A tryptophan sits on one strand of the target, a Pseudomonas tail fiber assembly protein, and a 70-residue minibinder is modelled against it. Every structure and binding effect here comes from computation, with nothing measured at the bench.

Target sequence: MRDFIDTSNNSIWSFDDDVVFEIEEGIYTFYTASGVKVVNVPTTLAPYTPPVITPEEAAVIEKKRLWRVRQQDALVALVATDTVALRCFKAGVPYPQDWNEYTWALRDIISVEGGDPAAQFPIEPDYPANT

Starting binder: SPPPPRYRVIVHALRSGKEAIALGIPLDPNGEPLPDDAEDARYVVNDSPDGPPRRLTRAEAERFIEELRR

Backbone model:
Amino acid sequence: MRDFIDTSNNSIWSFDDDVVFEIEEGIYTFYTASGVKVVNVPTTLAPYTPPVITPEEAAVIEKKRLWRVRQQDALVALVATDTVALRCFKAGVPYPQDWNEYTWALRDIISVEGGDPAAQFPIEPDYPANT
Amino acid sequence: SPPPPRYRVIVHALRSGKEAIALGIPLDPNGEPLPDDAEDARYVVNDSPDGPPRRLTRAEAERFIEELRR
């Protein structure tokens, strides 16, 4: 991402890295990777220098971002277990304890803020027998 | 003081193939798209040379893009 600030209102505009820009008389003009002119971009954009943050602050921010990603992965996995629970119900088979523990491990990830994104992600059990 | 508004620019090619239009997707402080129901979840289009940028809901932005592609 390349960041620009709109000097007229202080908003931050982030462009994908494949967007090309040119400068003429202090005005930035933007083009797609294929050379197509991008229109409806504010003429008041200037390069943005983000506030200086310490390496320690950057590490905290990245850890929080990674935890959010893990929470999303856990949510996707938990939703996927609904099909397994339905298959057990239709087959008249009890929901296995290892699947119950797996779903609770996923719920724990989803419900906790500030967890460790490097911890082992819960391992999906084998598909239930006789379903 | 609240952090400055942040937008990710998404680019949609127009049917002519000569231009592409920029649309700003509102971001949270972590750089993720704001949820659709957030108070500040408004897409930004700067489509008037002498007026303020328009603020669109997701549904309005999708219609705007669809109309430009026709």
């Amino acid at each position: 991402m390349r960041d620009f600030i709109d000097t007229s209102n202080n908003s931050i505009w982030s462009f994908d890295d494949d967007v090309v820009f040119e400068i003429e008389e202090g005005i930035y003009t933007f083009y797609t990777a294929s050379g197509v002119k991008v229109v409806n971009v504010p003429t008041t954009l200037a390069p943005y220098t983000p506030p200086v943050i310490t390496p320690e602050e950057a590490a905290v921010i990245e850890k929080k971002r990674l935890w959010r990603v893990r929470q999303q992965d856990a949510l996707v996995a938990l939703v996927a277990t609904d099909t397994v629970a339905l298959r057990c119900f239709k087959a008249g088979v009890p929901y296995p304890q290892d699947w119950n523990e797996y779903t609770w491990a996923l719920r724990d990830i989803i419900s906790v803020e500030g967890g460790d994104p490097a911890a082992q992600f819960p391992i999906e059990p084998d598909y239930p027998a006789n379903t | 003081s609240p952090p400055p508004p942040r937008y990710r620019v998404i680019v949609h090619a127009l049917r002519s193939g000569k231009e592409a239009i920029a649309l700003g997707i509102p971001l949270d402080p972590n750089g993720e798209p704001l949820p659709d129901d957030a108070e500040d979840a408004r897409y930004v289009v700067n489509d008037s040379p002498d007026g303020p940028p328009r603020r669109l809901t997701r549904a309005e932005a999708e219609r705007f893009i669809e109309e430009l592609r026709r």

That tryptophan is W13, and the binder's Y7, V9 and V44 rest on it. The binder's first strand pairs with the target's backbone at I12 and S14, and its second at K37 and V39. Each variant alters the binder and is compared with the parent sequence, the best design so far.

Is the A38→E variant predicted to be the better binder? A38 lies in a loop, with no lasting target contact. No, it is predicted comparable, and the parent sequence stays. Glutamate finds no partner either, which probably explains the indifference.

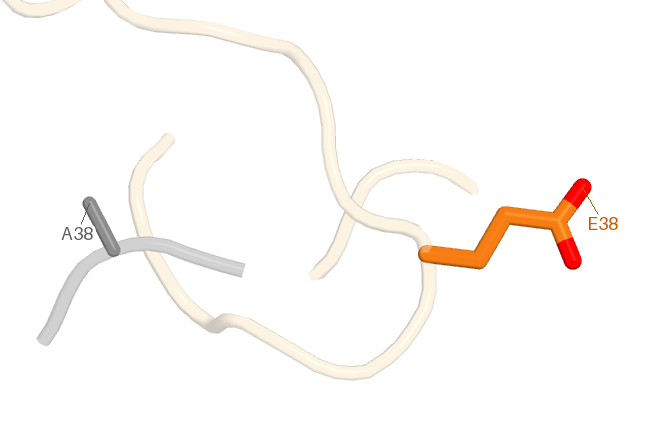
A38→E, with no target residue near enough to draw; close-ups show old side chains gray, new ones orange and target residues blue. Only one of the repeated predictions is pictured each time, with dashes for its possible hydrogen bonds; only those that persist from model to model count as bonds in the text.

Does the V9→R variant bind more tightly or more loosely in the model? V9, on the first strand, packs against the target's W13, S14 and F15 and shares a backbone hydrogen bond with S14. Far more loosely, by prediction. No reliable binding arrangement emerges; a long, charged side chain probably suits this aromatic patch poorly.

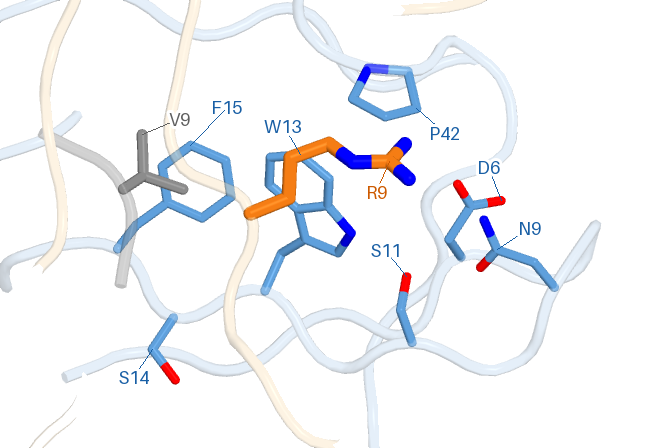
V9→R amid the target's W13, S14 and F15.

Might the P5→L, A20→W variant be expected to bind more poorly? Loop residue P5 rests on the target's S11 and bonds to I12 through the backbone, while A20 makes second-strand backbone bonds to the target's K37 and V39. Yes, poorer binding is expected. The placement becomes uncertain. Lost proline rigidity or tryptophan's bulk could be responsible, but the two cannot be separated.

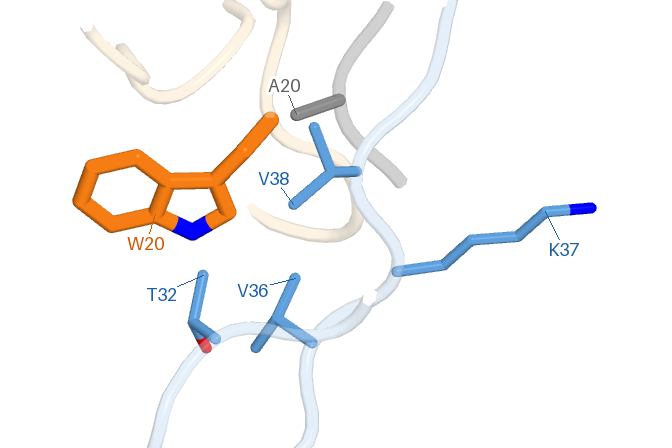
A20→W with the target's T32, V36, K37 and V38.

Is G17→W predicted to improve binding? G17, in the loop before the second strand, only grazes the target's V36. No, it is predicted far worse. The model settles on no dependable complex, perhaps because this turn needs glycine's flexibility or small size.

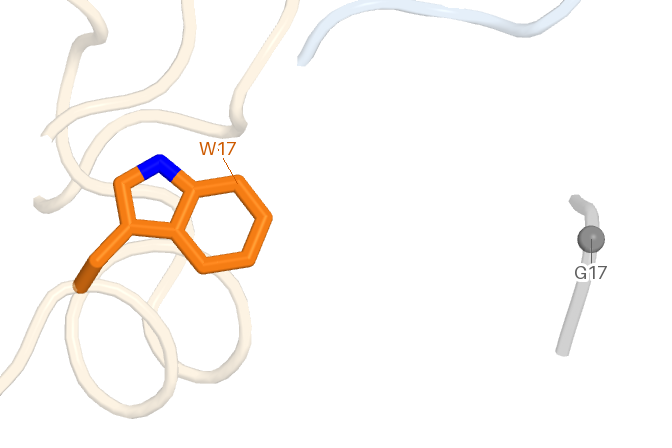
G17→W, with no target residue within drawing range.

Is modelled binding tighter or looser with R8→V? On the first strand, R8 lies against the target's M1 and forms a salt bridge with its D16. Looser, the model says. Valine keeps the M1 contact but cannot pair with an acid, so the missing salt bridge is the likely cost.

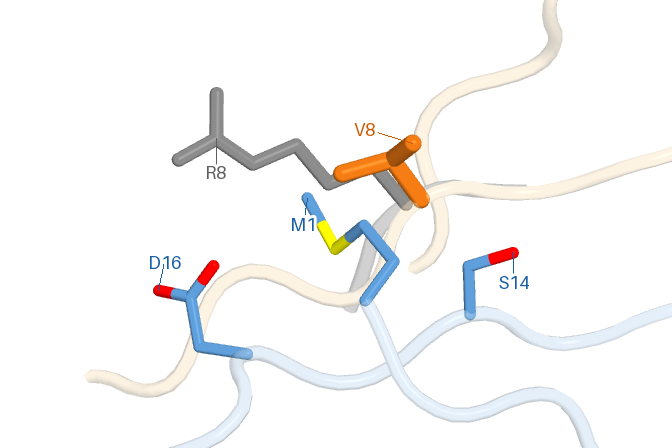
R8→V beside the target's M1, S14 and D16.

Should we expect poorer binding from R6→E with E19→M? First-strand R6 forms a salt bridge with the target's D3, leans on I12 and hydrogen-bonds to S14; second-strand E19 rests on the target's V39. Yes, far poorer binding is expected, and the docking is unreliable. An acid facing the target's D3 could be repelled, though neither substitution is tested alone.

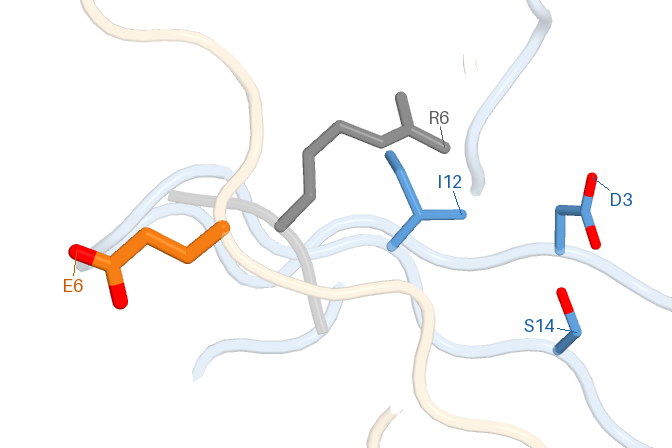
R6→E near the target's D3, I12 and S14.

Does R8→N make a better predicted binder? It replaces the arginine that spans the target's M1 and D16. No, a worse one is predicted, with no trustworthy placement. Asparagine is polar but short and neutral, suggesting that polarity alone cannot replace the charge pair.

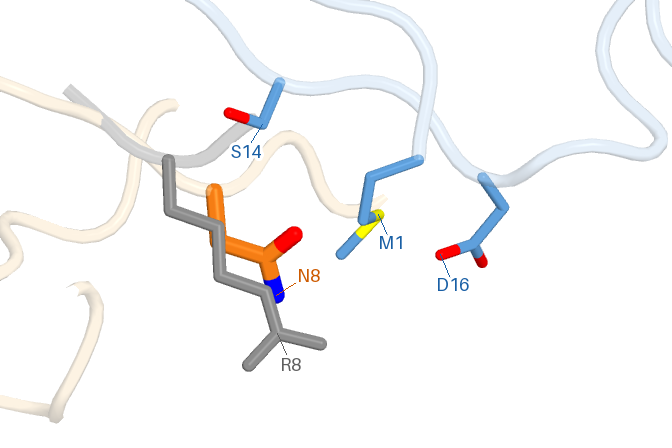
R8→N with the target's M1, S14 and D16.

Does G17→K tighten or loosen the computed binding? The loop glycine has just its glancing contact with the target's V36. Predicted binding is far looser, and no convincing complex forms. Flexible lysine fares like rigid tryptophan, so the trouble is probably not peculiar to an aromatic ring.

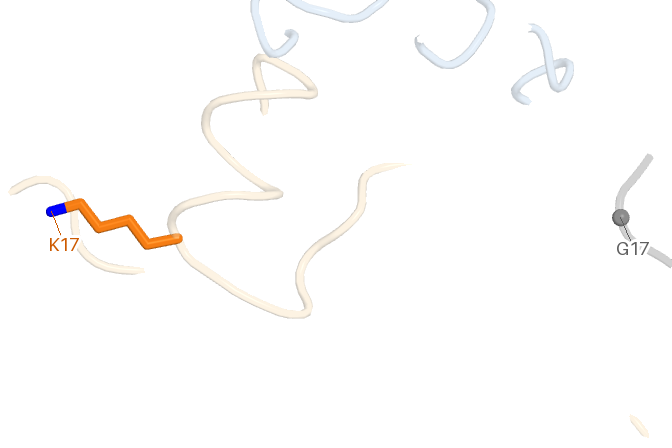
G17→K, with no target residue close enough to show.

Might G17→L be expected to weaken binding? This puts an aliphatic side chain where glycine skims the target's V36. Yes, much weaker binding is expected, again without a credible arrangement. With aromatic, charged and aliphatic replacements all costly, the turn likely needs either a backbone shape that favors glycine or the room it leaves.

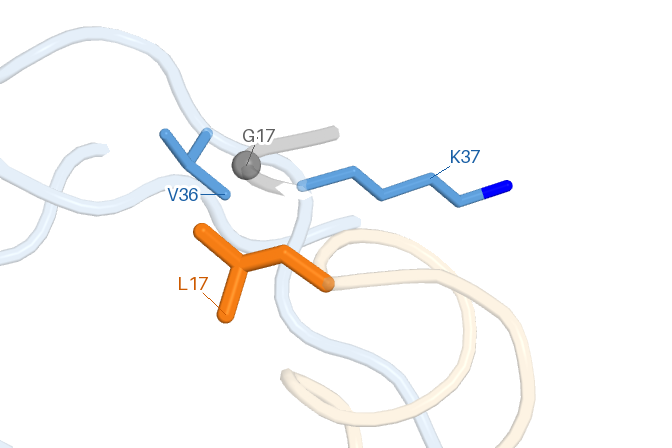
G17→L near the target's V36 and K37.

Is the V11→P, L27→I variant predicted to bind better? First-strand V11 sits against the target's V38, while second-strand L27 has no regular target contact. Yes, it is predicted far better and becomes the parent sequence. P11 touches the target's T32 as well as V38, and I27 just brushes its S14. The proline ring may fit this patch more snugly, but the gain belongs to the pair.

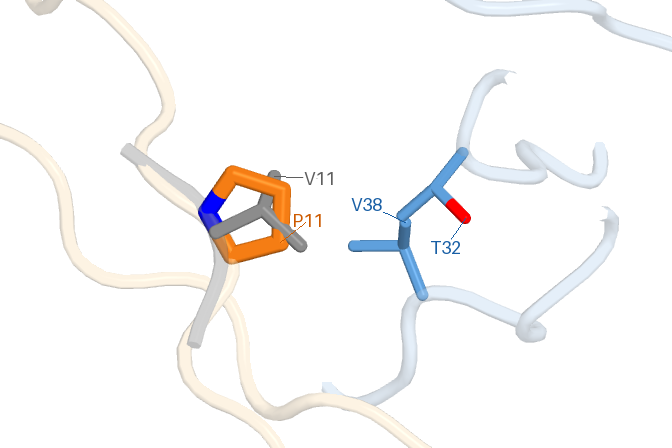
V11→P against the target's T32 and V38.

Is the Y7→M variant modelled as tighter or looser? Y7, on the first strand, covers the target's S11 and W13 and makes backbone bonds to I12 and S14. Looser, by prediction. Methionine retains those bonds and the W13 contact but loses S11. The binder's A22 also gives up its backbone bond to the target's V39, while binder N46 gains a bond to the backbone of target N40. A broad ring probably seats the strand better.

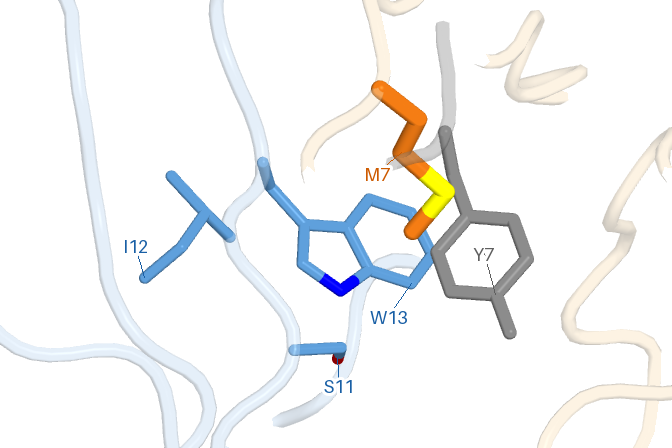
Y7→M with the target's S11, I12 and W13.

Would R8→Y be expected to bind more poorly? In the new parent sequence, R8 still touches the target's M1 and pairs with D16. Yes, poorer binding is expected. Tyrosine contacts the target's M1, S14 and D16 and hydrogen-bonds to D16, but the binder's V44 leaves target W13. Valine, asparagine and tyrosine all lack positive charge, the likeliest common cause.

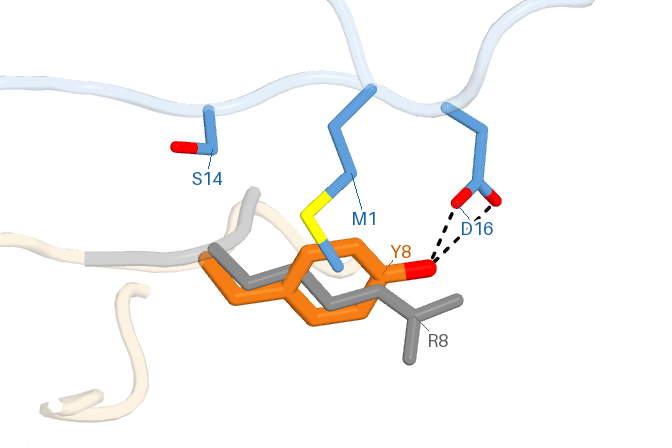
R8→Y alongside the target's M1, S14 and D16.

Is V9→N predicted to be an improvement? V9 now nestles against the target's W13 and F15, with its backbone bonded to S14. No, it is predicted far worse, and its position on the target is unresolved. Asparagine is close to valine in size, so this result and the arginine one together suggest a need for nonpolar character.

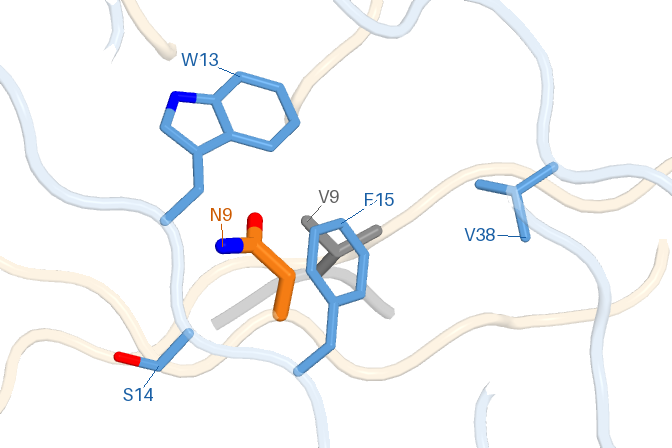
V9→N among the target's W13, S14, F15 and V38.

Does D37→N give tighter or looser predicted binding? D37 is a loop residue with no persistent target contact. Tighter binding is predicted, and this variant becomes the parent sequence. N37 lies against the target's helical R68 and hydrogen-bonds to its backbone, while the binder's D36 gains a bond to target Q72. Unlike aspartate, an amide can donate a hydrogen bond to a backbone carbonyl, which plausibly secures the loop.

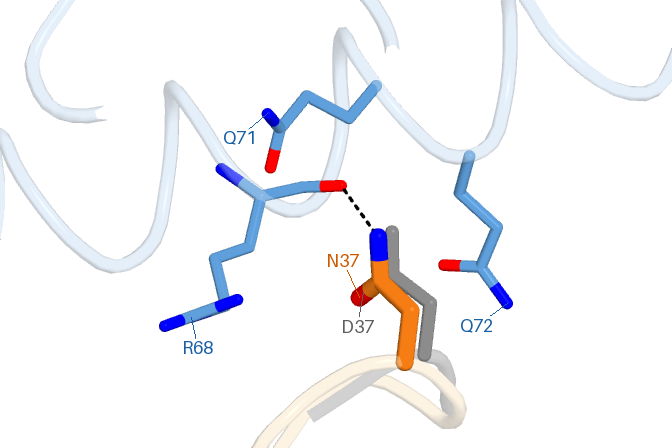
D37→N by the target's R68, Q71 and Q72.

Might P33→E with A38→E be expected to bind more poorly? These loop residues lightly touch the target's R65 and R68, respectively. Yes, poorer binding is expected. E33 still only grazes R65, and E38 has no stable contact. The binder's I21 gains contact with target V39, but D36 loses target Q72 and N37 no longer packs against target R68. The loop may shift; A38→E made little difference in an earlier parent sequence, but that cannot fix the blame on P33→E here.

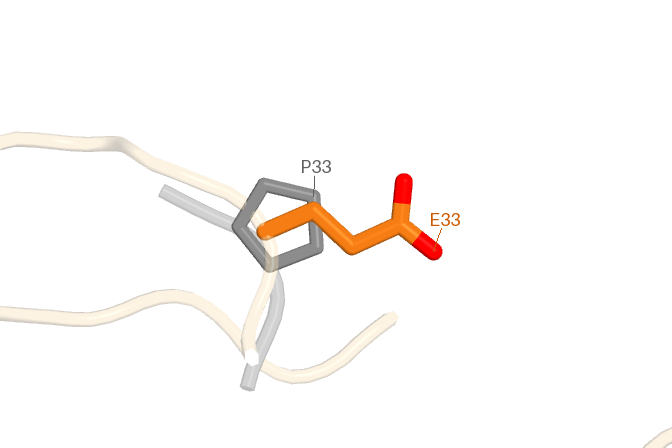
P33→E, with no target residue near enough to appear.

Is the D36→S variant predicted to be the better binder? Loop residue D36 hydrogen-bonds to the target's Q72. No, it is predicted worse. Serine keeps that bond, so the contacts do not explain the loss, though aspartate's charge might suit the arginine-bearing helix.

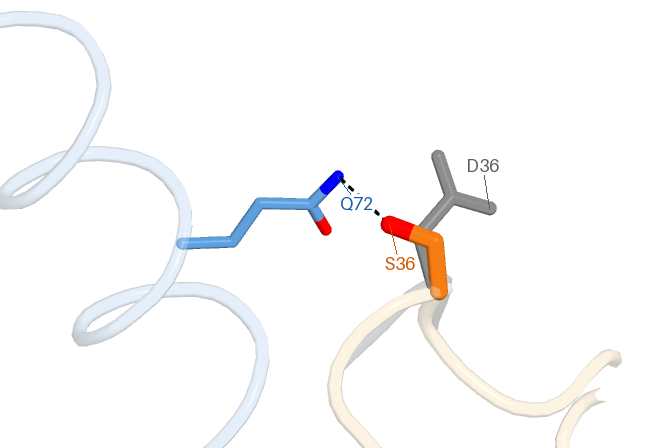
D36→S facing the target's Q72.

Is binding computed to be tighter or looser with A20→L and E39→F? A20 pairs with the target's backbone at K37 and V39, and loop residue E39 skirts the target's R68. Far looser, the model says. L20 keeps its bonds and adds contact with the target's V36, while F39 finds no steady partner. The binder's K18 loses its backbone bond to target K37, and N37 loses its hold on target R68. Either substitution could be disturbing these neighbors.

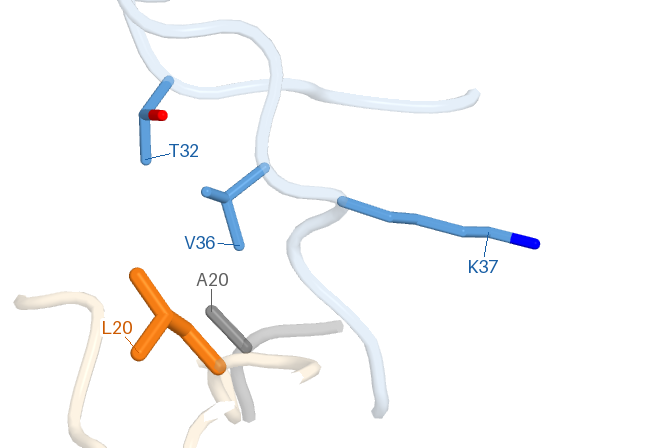
A20→L next to the target's T32, V36 and K37.

Should the S16→D, R70→Q variant be expected to bind more poorly? Both positions are in loops, without consistent target contact. No, predicted binding is similar, and the parent sequence is retained. Neither new residue engages the target, which probably explains why so little changes.

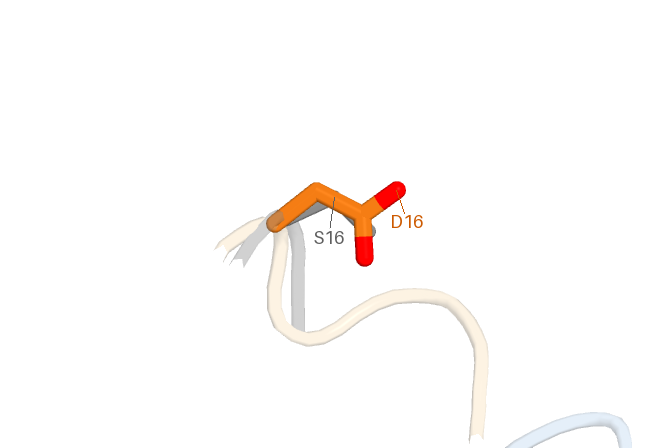
S16→D, with no target residue in drawing range.

The best design overall carries V11→P, L27→I and D37→N. It is predicted to bind far better than the starting binder, with a confidently modelled interface.

Final binder: SPPPPRYRVIPHALRSGKEAIALGIPIDPNGEPLPDNAEDARYVVNDSPDGPPRRLTRAEAERFIEELRR

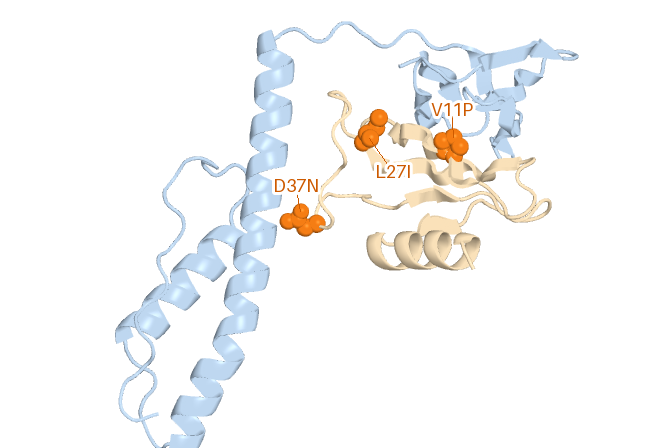
The whole final complex, with the target pale blue, the binder pale orange and side chains that differ from the start as orange spheres.

The predictions favor a binder that pairs its strands with the target's backbone at I12 and S14 and at K37 and V39. On the binder, they favor aromatic Y7 over target S11 and W13, positively charged R8 beside target D16, and compact, nonpolar V9 against target W13 and F15. P11, carried together with I27, covers target T32 and V38. A binder loop also follows the target's helix, with D28, P29 and N30 at target I61 and P35 at target R65, R68 and V69. Here the predictions prefer aspartate at binder position 36, facing target Q72, and an amide at 37 for the backbone of target R68.

They argue against polar residues at binder position 9, neutral ones at 8 and replacing G17. Bulk at 20 and acids at 6 or 33 also warrant caution, though each appears only alongside another substitution.